Reshaping a minibinder against a glyoxalase family protein

The starting design is a 93-residue minibinder that lays its first helix across strands and loops of its target, a glyoxalase/bleomycin resistance protein/dioxygenase from Pseudomonadota. The binder's second and third strands add contacts alongside.

Target sequence: MNIDYIEFVASDFSSVMAFYGSVFGWEFEEWGEEYLAFSNAGLEGGFRKSKDKPVRGGTLVILLAKDMEALEATEKSVLEAGGTVTEHHEFPGGKRFHFLDPVGNELAVWTKRPIEE

Starting binder: QEATVPLPPGAKVFAQLTSDADLEVYVKDRGEQRPVFRVPLPRDAVDRARTKTQAAQFTRALRKTGRSAELTVQGRTLRAVIRDDGTLRVTVR

A model of the two together, with the target as the first chain:
């Protein structure tokens, strides 16, 4: 049995469509005014309309950047698209940064550390 | 309670929870959205977050199977069936 679907919350669909579309190339379909479905993310998912703040500190969705150059370019794209970069971590397996999307969901992007620096 | 409507080729079927707490099935065809069936739910008792997710999973299940989906909210079971004759049948019990 595999992870099949992931659901976030969003207070505003226009801002998450613009953010995830421009930074990550996600694609969207509006399923009424209260649900936004997405694809082209490696996993199917959606945003449920909610005015509640997204929960942080439980589950963390971590996206994969191809290499260090892509990780750095993605961080710039997150900032330019209105996201907030919150943390940077380095560990033996690689590097990652955390961000908040425009509606407050926390995610991370990581890449594998090259064998030679 | 039931409705049967034509489902033109390429039309897509959706379920949603409306702002008025109606559980609604609608069809989208060439940019036009038409409600097919509505089930009023108690505003003060409906779990809106859970119901929105259930409606989305209903939409997803119907899209993946191309045949049928159902969901149950507050003891009411909504079922949609895409029939071989090109019609959509929606029932609640």

The binder's Phe14, Ala56, Thr59 and Arg60 gather around the target's Trp31, while its lysines and arginines pair with the target's Asp4, Glu29, Glu34 and Glu44. All structures and mutation effects here come from computer prediction, not measurement. Each mutant is built on the best binder so far, the baseline, and compared with it.

1. Lys52, on the helix, forms a salt bridge with target Glu34, rests against target Arg48 and hydrogen-bonds to the backbone of target Lys49. Is Lys52→Leu stronger, weaker or unchanged? Much weaker, by prediction. No reliable binding pose emerges, perhaps because leucine cannot replace the polar links this design relies on.

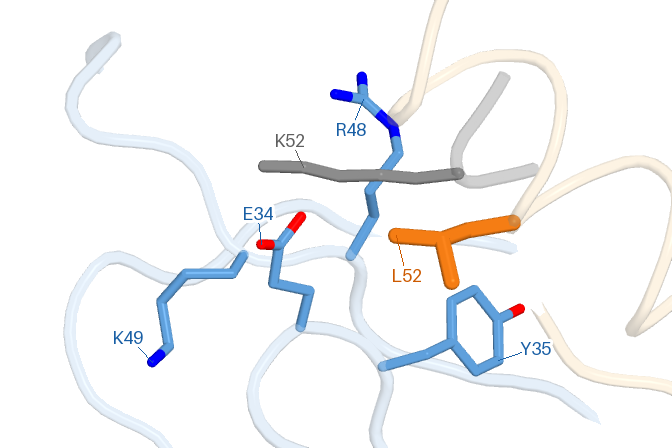
Lys52→Leu near target Glu34, Arg48 and Lys49, with the old side chain gray, the new one orange and target residues blue. The close-ups each come from a single predicted structure, whose polar contacts are dashed; the text counts only contacts that most of the models share.

2. On strand 2, Phe14 lies against target Glu29 and Trp31; on the helix, the binder's Arg48 has no steady partner and Lys52 pairs with target Glu34. Does Phe14→Tyr/Arg48→Tyr/Lys52→Leu affect binding? It seems to: predicted binding improves, and this becomes the baseline. Tyr14 adds a hydrogen bond to Glu29, Tyr48 grazes Glu34, and Leu52 leans on target Glu34 and Arg48. Binder Gln16 now meets target Gly32, while binder Lys12 loses Glu29. Since leucine alone does badly, one or both tyrosines probably compensate.

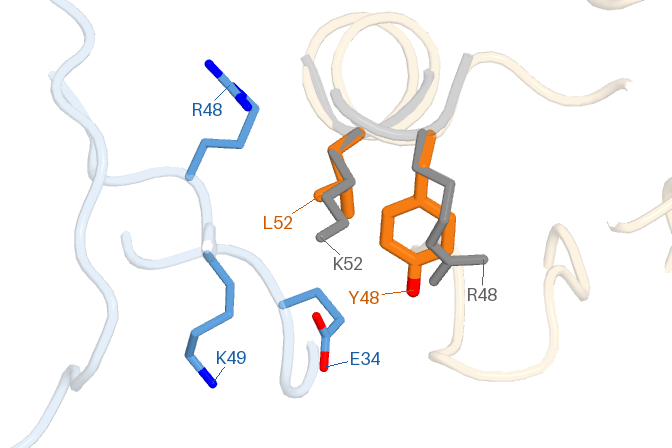
Lys52→Leu and Arg48→Tyr beside target Glu34, Arg48 and Lys49.

3. Along the helix, Ala49 touches target Arg48, Thr53 hydrogen-bonds to target Glu7, and Arg60 bridges target Asp4 and Glu44. What is the predicted effect of Ala49→Asp/Thr53→Asn/Arg60→Glu? Negative, and heavily so. The binder's placement becomes uncertain. Glu60 would plausibly repel the two acids, though any of the three mutations could contribute.

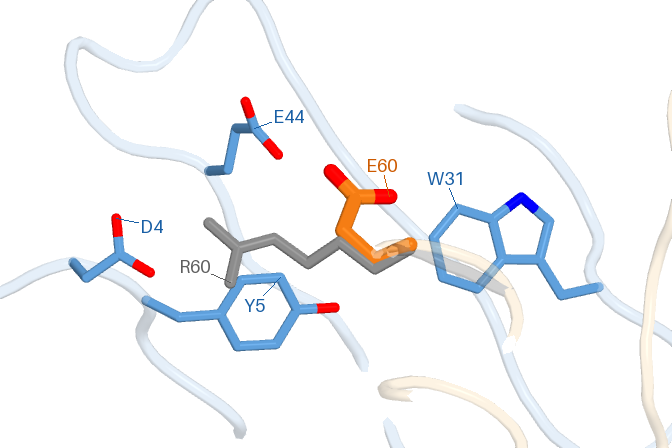
Arg60→Glu overlaid on the baseline pose, with target Asp4, Tyr5, Trp31 and Glu44.

4. Helix residues Thr59 and Arg60 both press on target Trp31, and Arg60 also holds its two acids. Would you call Thr59→Met/Arg60→Phe stronger or weaker? Far weaker in the model, with no dependable pose. Neither hydrophobic replacement can form a salt bridge, and methionine may crowd Trp31, but their effects cannot be separated.

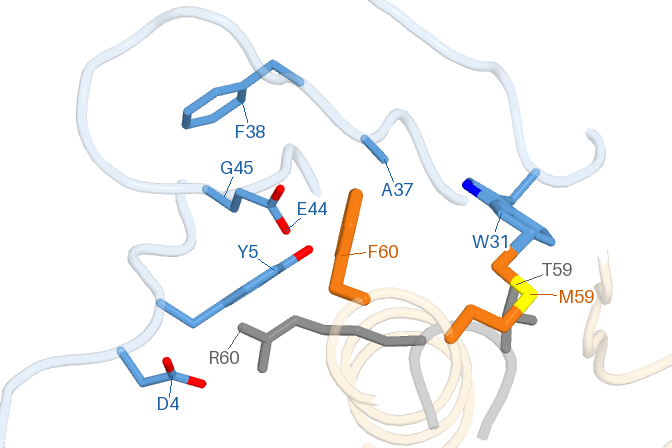
Thr59→Met/Arg60→Phe among target Asp4, Tyr5, Trp31 and Glu44.

5. Tyr14 and Thr53 hydrogen-bond to target Glu29 and Glu7, respectively, while Tyr48 brushes target Glu34. Which way does predicted affinity move with Tyr14→Phe/Tyr48→Arg/Thr53→Ser? Sharply downward, leaving the pose unresolved. This is the first mutant plus a serine, so removing the tyrosines may be explanation enough.

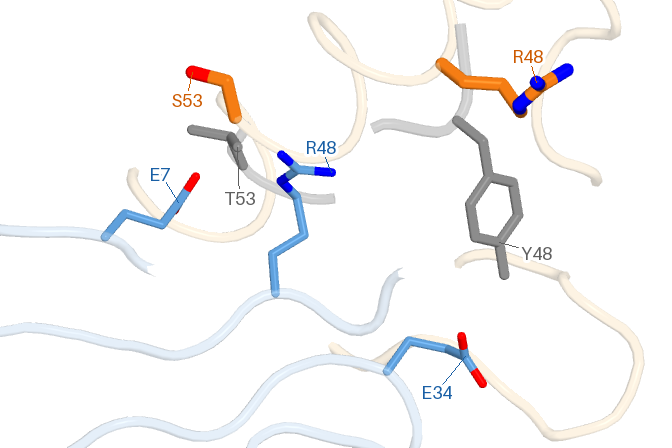
Thr53→Ser and Tyr48→Arg overlaid on the baseline pose, near target Glu7, Glu34 and Arg48.

6. Lys28, on strand 3, makes no lasting target contact. Does Lys28→Asp belong under stronger, weaker or no change? Weaker, as computed. Asp28 finds no partner either, and binder Tyr14 shifts from target Glu29 to Gly32 while binder Gln16 trades Gly32 for the backbone of target Glu33. Negative charge may unsettle the fit against this acidic stretch.

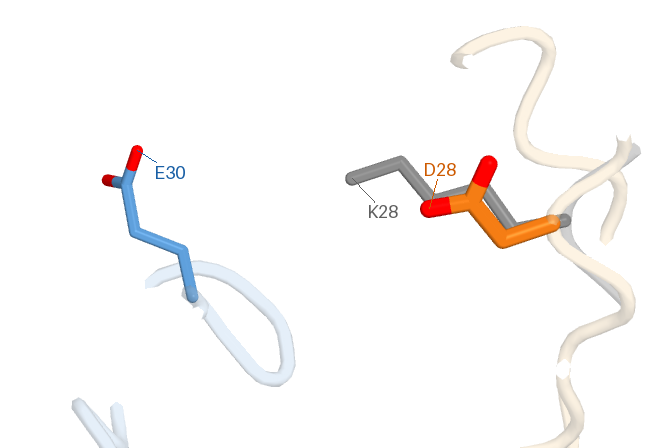
Lys28→Asp with target Glu30.

7. Gln57, on the helix, only skims target Tyr5. Does Gln57→Arg matter for binding? Apparently so: predicted binding weakens greatly. Arg57 makes no steady contact, and so small a change in contacts does not explain the drop.

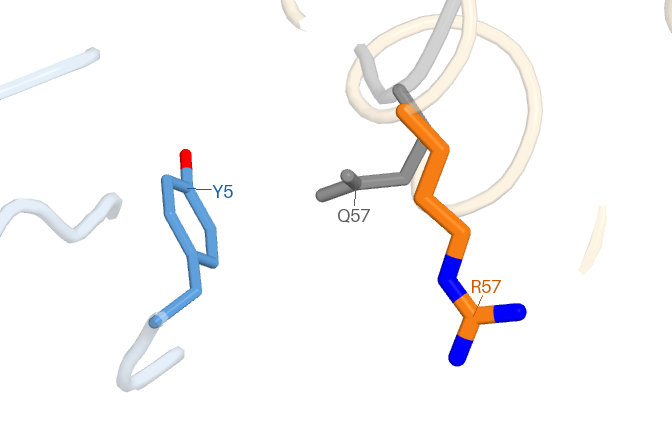
Gln57→Arg with target Tyr5.

8. The helix's Ala49 sits against target Arg48. What is the expected effect of Ala49→Leu, in brief? Strongly negative. No convincing pose remains, which suggests that this spot has room for a methyl group but not a large branched side chain.

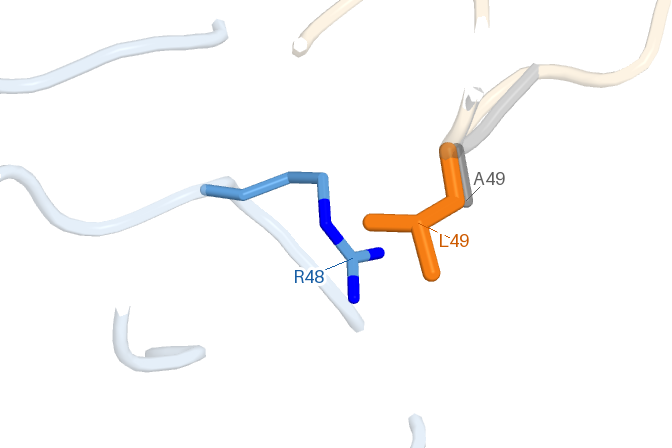
Ala49→Leu overlaid on the baseline pose beside target Arg48.

9. Tyr14 hydrogen-bonds to target Glu29 and lies against target Trp31. Would Tyr14→His make a stronger or weaker binder? Much weaker, the prediction says. His14 keeps Trp31 but loses Glu29, and binder Gln16 leaves target Gly32. The smaller ring probably spans this patch less well.

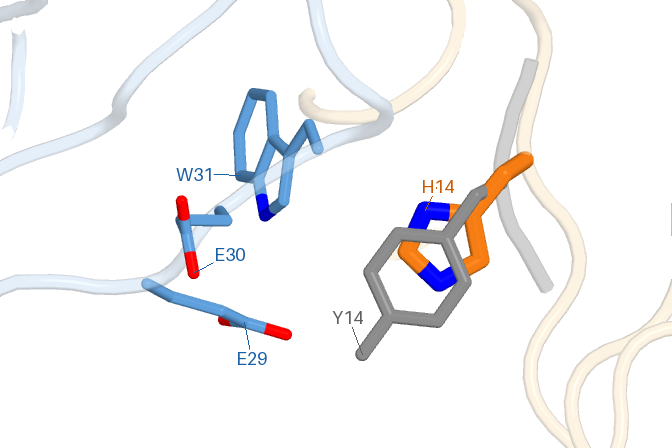
Tyr14→His beside target Glu29, Glu30 and Trp31.

10. Leu52 reaches from the helix to target Glu34 and Arg48. Where does modelled affinity go with Leu52→Ala? Downward. Alanine touches only Arg48, so the longer side chain's reach to Glu34 appears useful.

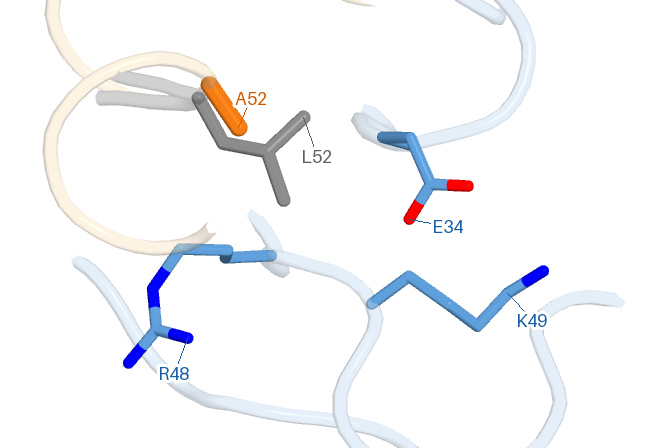
Leu52→Ala near target Glu34, Arg48 and Lys49.

11. Gln16, on strand 2, rests on target Gly32. How would you sort Gln16→Glu: stronger, weaker or unchanged? Predicted weaker. Glu16 keeps that contact, but binder Tyr14 loses target Glu29 and binder Tyr26 loses its hydrogen bond to the Gly32 backbone. With shape nearly conserved, repulsion from the target's nearby glutamates is the likely cause.

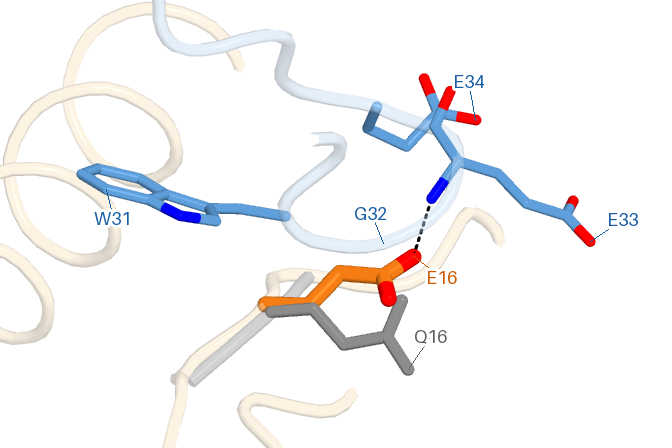
Gln16→Glu alongside target Trp31, Gly32, Glu33 and Glu34.

12. Ala56, on the helix, nestles against target Trp31 and Tyr35. Does Ala56→His alter binding? It seems to: computed binding weakens severely. The binder no longer has a well-defined placement, probably because a ring cannot fit where the methyl group meets these aromatics.

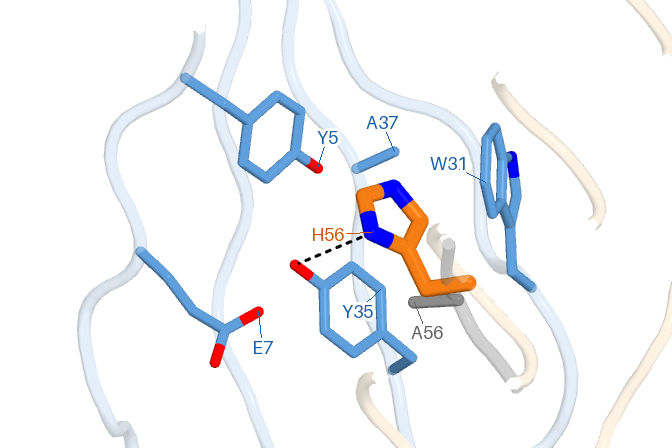
Ala56→His among target Tyr5, Glu7, Trp31 and Tyr35.

13. Arg60 forms salt bridges with target Asp4 and Glu44 and lies against target Tyr5 and Trp31. What is the predicted effect of Arg60→His? Positive, and the mutant becomes the baseline. His60 hydrogen-bonds to both acids and still touches both aromatics. A compact polar ring seems to suit this mixed site even without salt bridges.

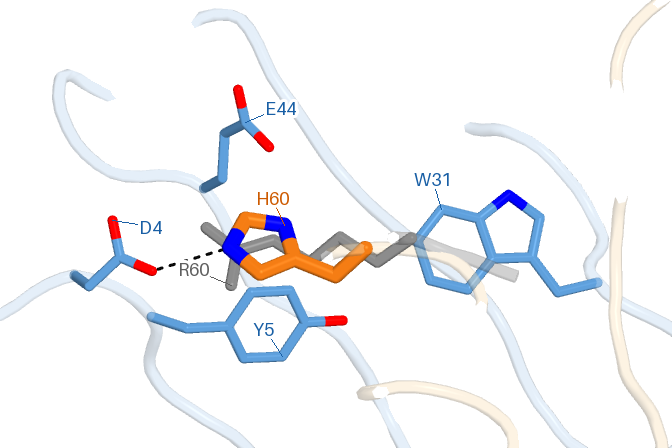
Arg60→His among target Asp4, Tyr5, Trp31 and Glu44.

14. Leu17, on strand 2, just grazes target Glu34; on the helix, Gln57 now has no steady contact and Lys64 pairs with target Asp4. Is Leu17→Ile/Gln57→Lys/Lys64→Arg stronger or weaker? Far weaker by prediction, with no trustworthy pose. Positive charge at 57 echoes the seventh mutant, but no single mutation can be blamed.

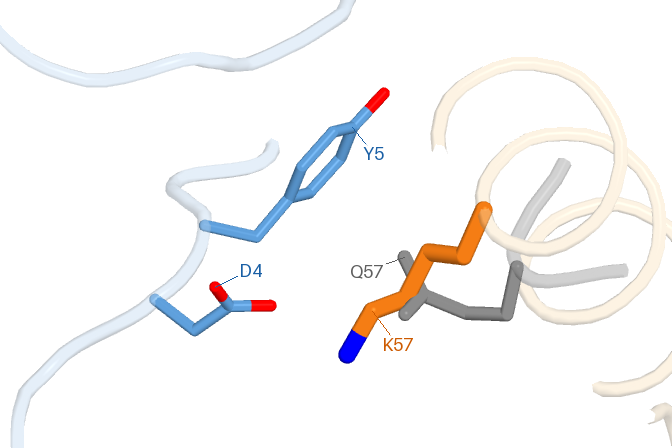
Gln57→Lys near target Asp4 and Tyr5.

15. Tyr14 holds target Glu29 and Trp31, Leu17 brushes target Glu34, and Tyr48 currently lacks a steady partner. Which direction does predicted affinity take with Tyr14→Leu/Leu17→Ile/Tyr48→Lys? Downward. Lys48 gains a salt bridge to Glu34, but Leu14 keeps only Trp31, Ile17 has no lasting contact, and binder His60 slips off Trp31. The lost contacts may outweigh the new charge pair.

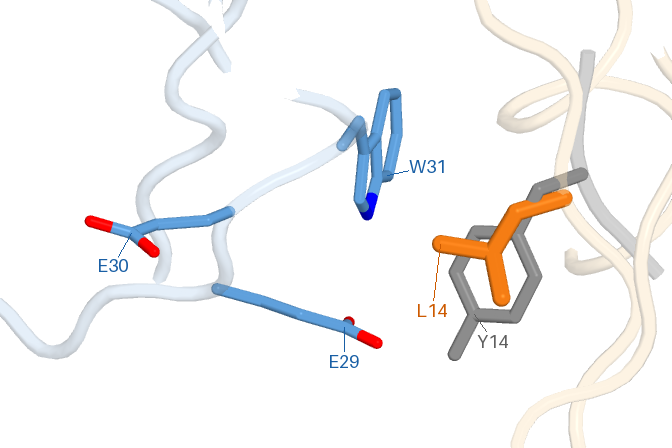
Tyr14→Leu beside target Glu29, Glu30 and Trp31.

16. Gln16 lies on target Gly32, and Lys64 pairs with target Asp4. Is Gln16→Thr/Lys64→Arg stronger, weaker or no different? Much weaker, as modelled. Thr16 hydrogen-bonds to the backbone of target Trp31, and Arg64 bridges target Asp4 and Glu44. These contacts look favorable and do not account for the loss.

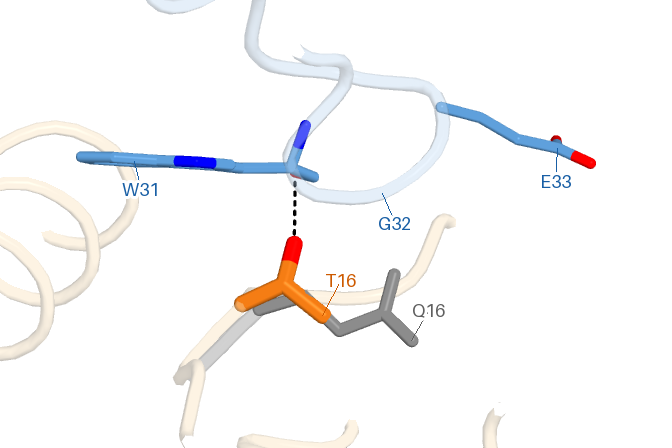
Gln16→Thr alongside target Trp31, Gly32 and Glu33.

17. Tyr26, on strand 3, hydrogen-bonds to the backbone of target Gly32, and His60 to target Asp4 and Glu44. Does Tyr26→Trp/His60→Arg change binding? It seems to: predicted binding improves, and both mutations are kept. Trp26 has no steady target contact, and Arg60 regains its salt bridges. Binder Lys28 picks up target Glu29 as Tyr14 releases it, and binder Tyr48 hydrogen-bonds to target Glu34. Only Trp26 distinguishes this design from the second mutant, so it appears to help indirectly, perhaps by repositioning its neighbors.

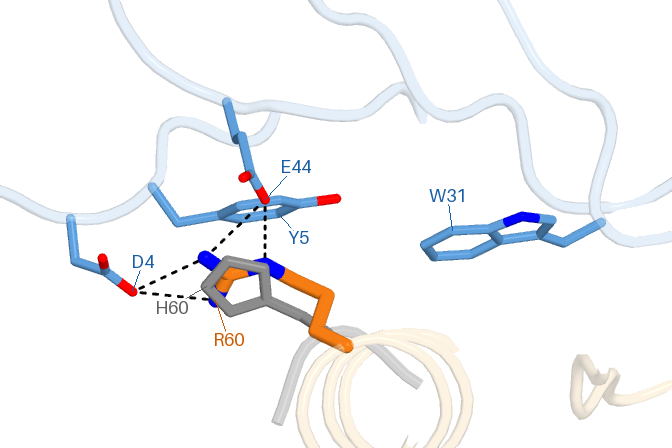
His60→Arg among target Asp4, Tyr5, Trp31 and Glu44.

The best design overall carries Phe14→Tyr/Tyr26→Trp/Arg48→Tyr/Lys52→Leu. Its interface is modelled with confidence, and it is predicted to bind far better than the start.

Final binder: QEATVPLPPGAKVYAQLTSDADLEVWVKDRGEQRPVFRVPLPRDAVDYARTLTQAAQFTRALRKTGRSAELTVQGRTLRAVIRDDGTLRVTVR

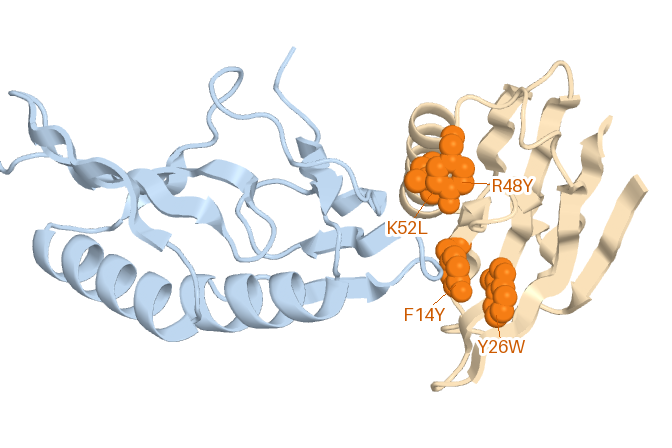
The final complex, with the target pale blue, the binder pale orange and side chains that differ from the start as orange spheres.

The predictions favor a binder that fits closely around target Trp31 and meets the surrounding acids with positive charges or hydrogen bond donors. On the helix, that means small alanines at 49 and 56, Thr53 facing target Glu7, Thr59 against Trp31, and Arg63 and Lys64 pairing with target Glu29 and Asp4. Position 60 does well with arginine or histidine, which engage acids and aromatics together. Leucine at 52 beats alanine, but fares well only in designs that also carry Tyr14 and Tyr48.

On the strands, the predictions favor tyrosine at 14, neutral glutamine at 16, tryptophan at 26 and lysine at 28. They disfavor acids at 16 or 28, histidine at 14, bulk at 49 or 56, and arginine at 57. Glutamate or phenylalanine at 60 and arginine at 64 also deserve caution, though they appear only in combination with other mutations.